# A minibinder against a DUF2769 domain-containing protein

Target sequence, from Nitrospirota (possibly one domain of the protein): MKYDIESDILNKAINCNNNYSCLEGQGNCFCDAESHFDKSILFIKNPKMICNYYMSFGYSHICKCPVRMEIYYRYNK

Starting binder, 91 residues: QNYPENVKIVLEDDDLIIAEVDAEKVKIEELKFLIDKVLEFEKALIQFDPPYLKKVVKEVGKELELKGFKVKVKEEKLGSEGFVRFEVIKQ

The two are predicted to dock like this:
Amino acid sequence: MKYDIESDILNKAINCNNNYSCLEGQGNCFCDAESHFDKSILFIKNPKMICNYYMSFGYSHICKCPVRMEIYYRYNK
Amino acid sequence: QNYPENVKIVLEDDDLIIAEVDAEKVKIEELKFLIDKVLEFEKALIQFDPPYLKKVVKEVGKELELKGFKVKVKEEKLGSEGFVRFEVIKQ
Repeated sequence: MKYDIESDILNKAINCNNNYSCLEGQGNCFCDAESHFDKSILFIKNPKMICNYYMSFGYSHICKCPVRMEIYYRYNK
Repeated sequence: QNYPENVKIVLEDDDLIIAEVDAEKVKIEELKFLIDKVLEFEKALIQFDPPYLKKVVKEVGKELELKGFKVKVKEEKLGSEGFVRFEVIKQ
């Protein structure tokens, strides 16, 4: 796996419908991150697929996945 | 639930509320509702869509700060106009 994320964080993403494929750093669920709000909301661009953690907010796209957020924080990705 | 017409509550999740405001049409009582609602949470995202009056946006920000929140303002451009997003965290 490209990203090393602890199991206690993985377990917070109970609604993941992509088998944590974002840990490989590729595929349709790994959207490009722009910024975050208080480590709760990740602002993304060019969402590629329907993910249980995706929602639109006005003209913005956000990800609520704790695993994807942790990858952003630790790897700046 | 009885939501105001010009304030859309997009998400209420634990300690976070996300809202969108039609700043052209929003009424003072609807803004009071929004501020009272935000008080129930530790943090909020509030978006003001164009067209909006900067005075209205500034007054909402001042009121939230008076209520004990830190308000960080983000502006993003969409063509010739932009939107304002408040990133709000209880102090």

The target site is a largely hydrophobic patch formed by strand residues Phe37, Ile41, Phe43, Met55, Phe57 and Ile62. Around it lie Ser40, Ser56 and Ser60, also in strands, and the loop residues Asp38, Gly58, Tyr59 and Lys64. The binder covers it mainly with strands 1, 2, 3 and 5.

All structures here are computer models, and every effect on binding is predicted from them, not measured. Each step is compared with the template, the best design up to that point. Mutations are always in the binder.

## Strands 3 and 5 over the aromatic patch

Step 1, Gln47Ser + Val88Ile, gives higher predicted affinity. On strand 3, Ser47 keeps the contact that glutamine made with the target's Phe57, while Ile88 on strand 5 only grazes Phe37, as valine did. The binder's Asp49 gains a hydrogen bond to target Tyr59. A smaller residue at 47 may let the neighbouring loop settle closer, although the two mutations cannot be separated. Both enter the template.

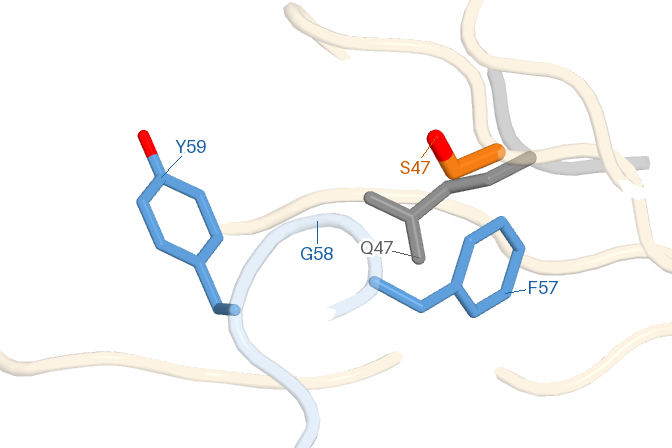
Gln47Ser beside target Phe57, Gly58 and Tyr59, with the old side chain gray, the new one orange and target residues blue. In every panel, a dashed line is a polar contact in that particular model; the text goes by what most predictions agree on, which may be fewer bonds.

Step 2 is Ala44Arg + Glu87Lys + Ile88Phe. Predicted affinity is much lower, and the complex can no longer be modelled reliably. In the template, Glu87 on strand 5 lies against target Phe37, which Ile88 and strand 3's Ala44 merely brush. Enlarging those two residues could disturb the binder's own sheet, and the charge reversal at 87 may add to the cost.

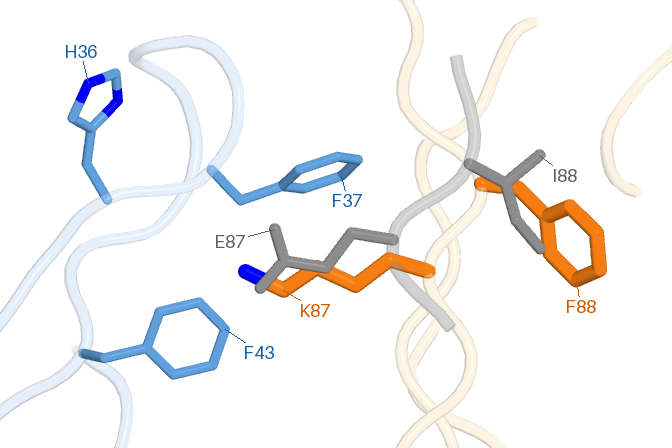
Glu87Lys and Ile88Phe, overlaid on the template's pose, near target His36, Phe37 and Phe43.

With Lys43Glu + Leu45Ile in step 3, predicted affinity is far lower and the binder's placement becomes uncertain. Both positions are on strand 3. Lys43 rests against target Phe37 and Asp38, forms a salt bridge with Asp38 and hydrogen-bonds to Ser40; glutamate would bring like charges together. Leu45 sits among Phe37, Ile41, Phe43 and Phe57, where isoleucine's branch near the backbone may fit differently.

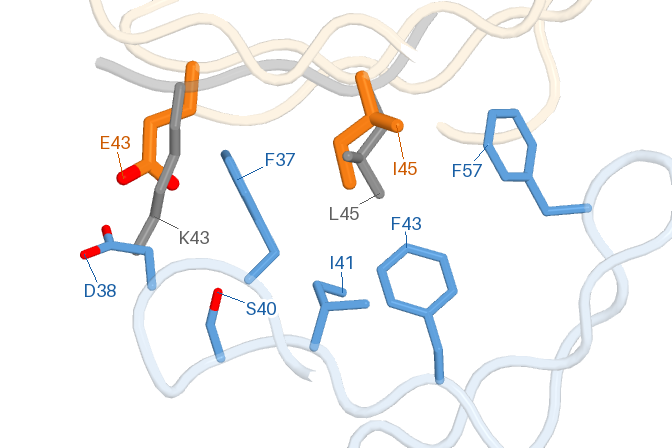
Lys43Glu and Leu45Ile facing target Phe37, Asp38, Ser40, Ile41, Phe43 and Phe57.

Step 4, Leu45Ser + Glu81Asp, also yields much lower predicted affinity, with no dependable bound structure. Serine would leave a small polar group in the hydrophobic centre. Glu81, in a binder loop, hydrogen-bonds to target Tyr59, and the shorter aspartate might not reach. Either change could be responsible.

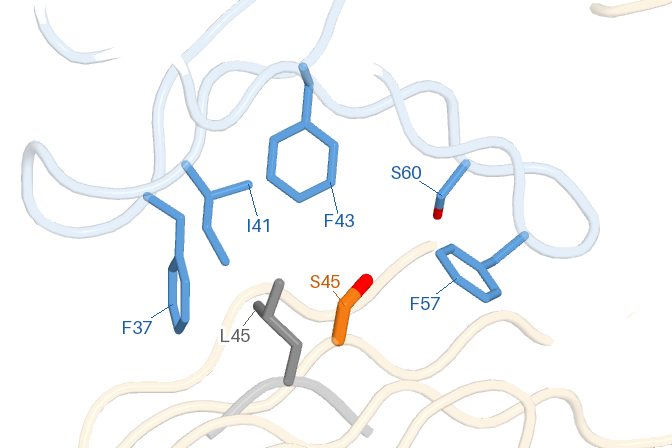
Leu45Ser amid target Phe37, Ile41, Phe43, Phe57 and Ser60.

In step 5, Val10Tyr + Ala19Trp + Glu87Val makes predicted affinity far lower and leaves the binding mode unresolved. The template's Val10, on strand 1, meets target Met55, and Ala19, on strand 2, lies at the fringe of Phe57. Large aromatic rings may crowd these small positions, while valine at 87 shortens a side chain that reaches Phe37.

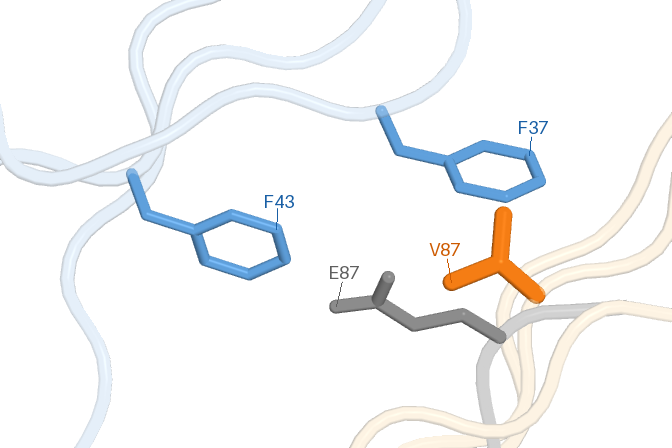
Glu87Val next to target Phe37 and Phe43.

Step 6 combines Leu16Ile + Lys43Glu + Leu45Gln. Again predicted affinity is much lower, without a trustworthy model of the complex. Leu16 on strand 2 contacts target Ile41, and isoleucine alters its shape. The other mutations probably matter more, since they would put an acid beside Asp38 and a polar amide among the phenylalanines.

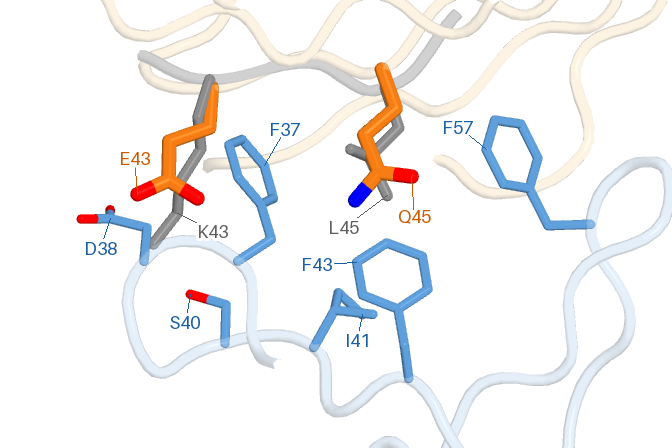
Lys43Glu and Leu45Gln, overlaid on the template's pose, with target Phe37, Asp38, Ser40, Ile41, Phe43 and Phe57.

## The sheet between Asp38 and Tyr59

For step 7, Glu20Asp + Ile46Val + Arg85Gln, predicted affinity is lower. Glu20 on strand 2 lies against target Phe57 and hydrogen-bonds to the Gly58 backbone; aspartate loses that bond and hardly reaches the ring. Position 46 stays peripheral. On strand 5, Gln85 keeps arginine's contact with Phe57 and bonds to Ser60, but loses Phe43.

Elsewhere, binder Val10 and Leu11 leave Met55, and Leu45 leaves Phe37. Val10 finds Phe57 and binder Asp13 forms a salt bridge with Lys64, but these gains apparently do not make up for the losses.

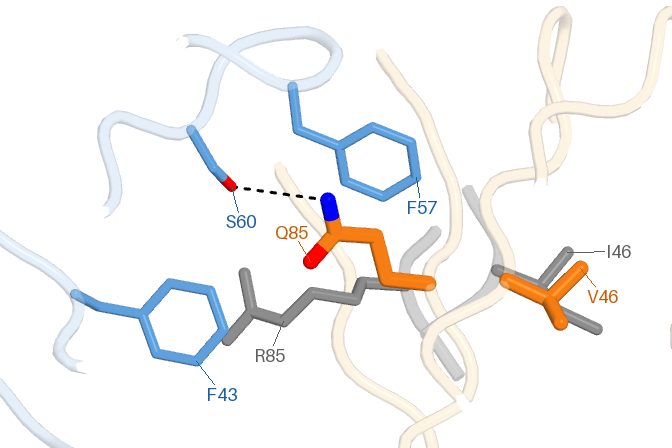
Arg85Gln and Ile46Val near target Phe43, Phe57 and Ser60.

Leu11Met + Lys43Tyr, step 8, brings far lower predicted affinity and an ill-defined complex. Leu11 on strand 1 touches target Met55, and methionine is a fairly conservative replacement. Tyrosine at 43 cannot form the salt bridge with Asp38, making it the likelier cause.

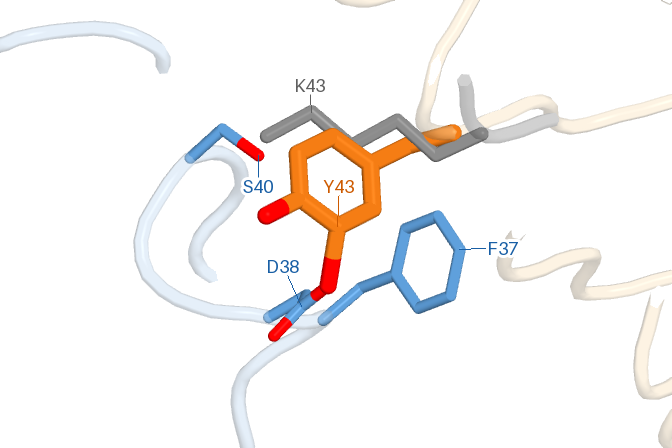
Lys43Tyr beside target Phe37, Asp38 and Ser40.

Step 9 introduces Lys43Arg + Leu45Tyr. The predicted affinity is much lower, and no convincing bound arrangement emerges. Arginine preserves the positive charge facing target Asp38, so charge alone does not guarantee a fit. Its broader tip may suit the site poorly, or tyrosine may be too bulky for the space leucine fills.

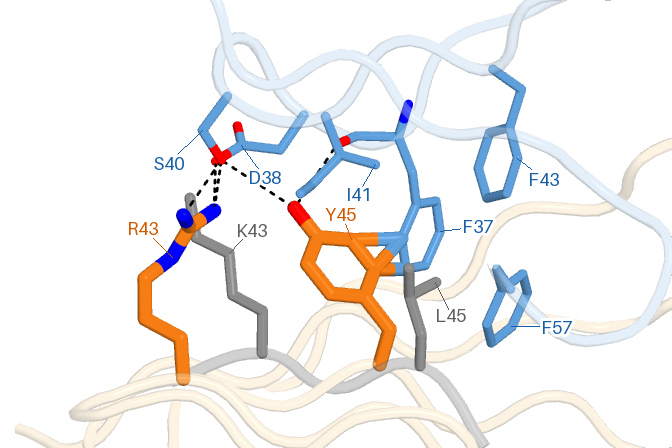
Lys43Arg and Leu45Tyr against target Phe37, Asp38, Ser40, Ile41, Phe43 and Phe57.

In step 10, Ile18Leu + Lys25Gly + Leu78Gly gives higher predicted affinity. On strand 2, Leu18 contacts target Met55 as well as the Phe57 that isoleucine touched, and binder Leu16 gains Phe37. Loop position 25 has no lasting target contact before or after. Gly78, also in a loop, gives up most of leucine's contact with Tyr59, while Glu81 loses its bond to that tyrosine and Val10 loses Met55. Better central packing may outweigh these losses at the rim. All three mutations are carried forward.

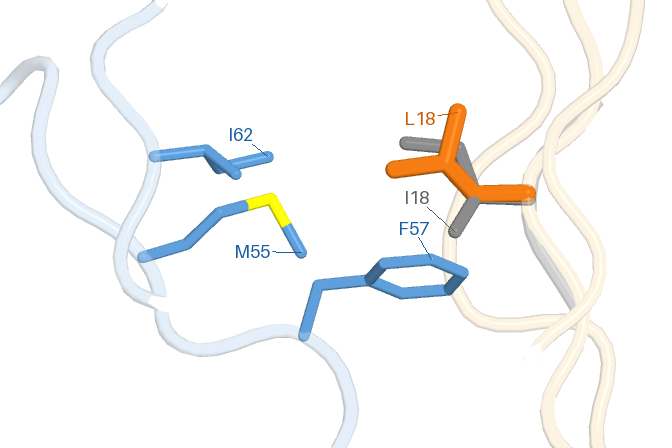
Ile18Leu beside target Met55, Phe57 and Ile62.

Step 11, Lys43Leu + Ala44Pro + Arg85Leu, has far lower predicted affinity, and the binder's position is in doubt. The leucines cannot reproduce the bonds from Lys43 to target Asp38 and Ser40, or from Arg85 to Ser60. Proline also lacks the backbone NH used in strand pairing and could distort strand 3.

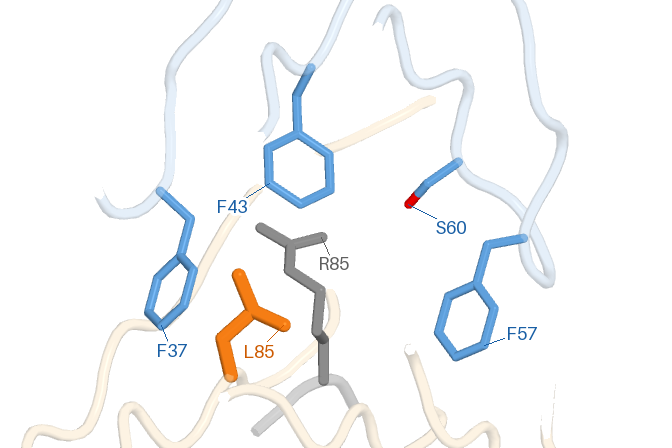
Arg85Leu near target Phe37, Phe43, Phe57 and Ser60.

After Leu18Met + Leu45Ala + Arg85Thr in step 12, predicted affinity is about the same. Ala45 retains Phe57 but loses target Phe37 and Ile41. Thr85 gives up Phe43 and Ser60 and only skims Phe57, and binder Leu16 loses Phe37. Meanwhile, Met18 adds Ile41 and Ile62 to its contacts with Met55 and Phe57, Val10 regains Met55, and Glu20 settles against Gly58.

The long, flexible methionine may compensate for its shrunken neighbours. Evidently neither Leu45 nor Arg85 is indispensable in this setting. The template stays as it is.

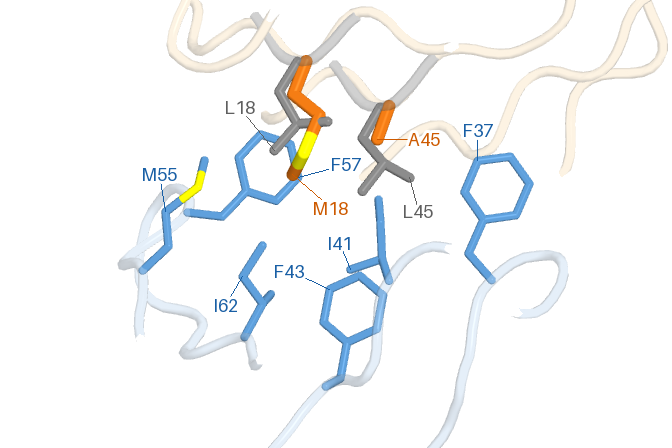
Leu18Met and Leu45Ala among target Phe37, Ile41, Phe43, Met55, Phe57 and Ile62.

## Binder loops and the surroundings of Phe57

Step 13 is Pro4Val + Pro50Lys, and predicted affinity comes out higher. Neither loop position makes steady contact with the target, before or after. Binder Glu20 gains contact with Gly58, while Asp49 loses its hydrogen bond to Tyr59. The contacts do not explain the result, though removing prolines might let the backbone adjust. This pair joins the template.

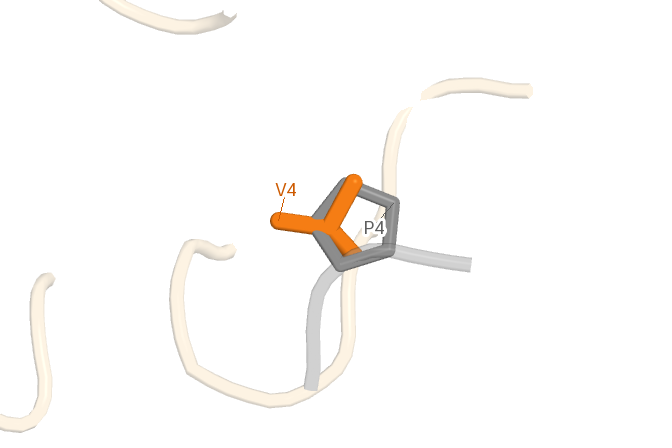
Pro4Val, with no target residue close enough to be drawn.

Predicted affinity for step 14, Leu18Tyr + Ile89Glu, is much lower. Tyr18 touches target Met55 as well as Phe57, and binder Arg85 bonds to Ser60. However, Ile89 on strand 5 lay against Phe37 and Asp38, and glutamate keeps the Phe37 contact while placing a negative charge near Asp38. Lys43 also loses its bond to Ser40, and Glu20 its packing against Gly58. Repulsion is a plausible cause, though tyrosine's bulk may contribute.

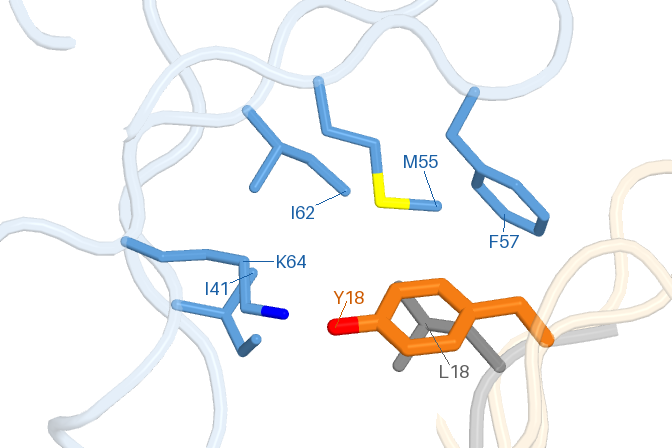
Leu18Tyr near target Ile41, Met55, Phe57, Ile62 and Lys64.

Step 15 makes Leu18Ile + Ser47Phe + Ile88Ala, with far lower predicted affinity. Ile18 contacts target Met55 and Phe57, Phe47 reaches Ser60 in addition to Phe57, and Ala88 remains marginal to Phe37. Binder Val10 gains Met55, but Leu45 loses Ile41 and Glu20 no longer lies against Gly58. The large ring at 47 may prop the surfaces apart, or alanine may weaken the binder's own packing.

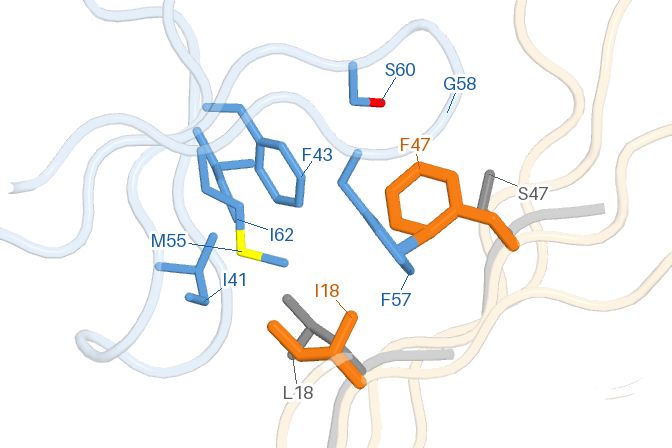
Leu18Ile and Ser47Phe with target Ile41, Phe43, Met55, Phe57, Gly58, Ser60 and Ile62.

In step 16, Val4Glu + Ser47Leu leads to lower predicted affinity. Position 4 remains away from the target. Leu47 touches Gly58 as well as Phe57, while binder Glu20 loses its packing against Gly58, suggesting that leucine displaces it. This fits a preference for a small residue at 47, although an indirect effect of Glu4 is possible.

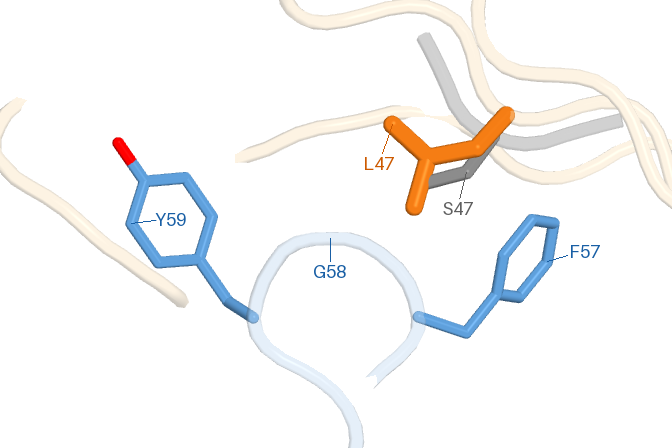
Ser47Leu beside target Phe57, Gly58 and Tyr59.

## The whole interface

The best design is that of step 13, which differs from the start by Pro4Val + Ile18Leu + Lys25Gly + Gln47Ser + Pro50Lys + Leu78Gly + Val88Ile. Its predicted affinity is far higher than the starting binder's, and its interface is modelled with confidence.

Final sequence: QNYVENVKIVLEDDDLILAEVDAEGVKIEELKFLIDKVLEFEKALISFDKPYLKKVVKEVGKELELKGFKVKVKEEKGGSEGFVRFEIIKQ

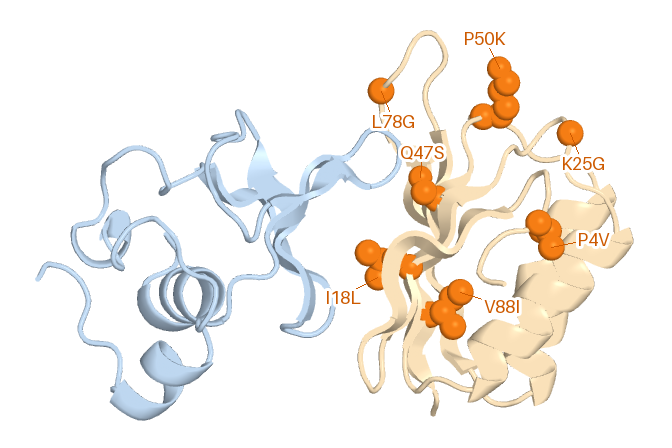
The final complex, with the target pale blue, the binder pale orange and side chains that differ from the start as orange spheres.

Because mutations came in groups, the preferences at single positions are inferences. The predictions favor a centre of aliphatic side chains, with binder Leu16, Leu18 and Leu45 covering target Phe37, Ile41, Phe43 and Phe57. Alanine at 45 is tolerated alongside Met18 and Thr85, whereas variants with polar, aromatic or β-branched residues there fare poorly.

At the Asp38 edge, they favor lysine at binder position 43, since every variant replacing it loses a reliable binding mode, and a hydrophobic residue such as isoleucine at 89. Along strand 5, the long side chains of Arg85 and Glu87 lie against Phe43 and Phe37. Toward the target's Gly58 loop, the models favor a glutamate at 20, long enough to bond to the backbone, and a small serine at 47. Binder Asp49 and Phe83 flank Tyr59, and Leu11 meets Lys64 at the rim.

The predictions argue against acids near Asp38, bulky residues at 47, and proline or large side chains at strand positions that scarcely face the target.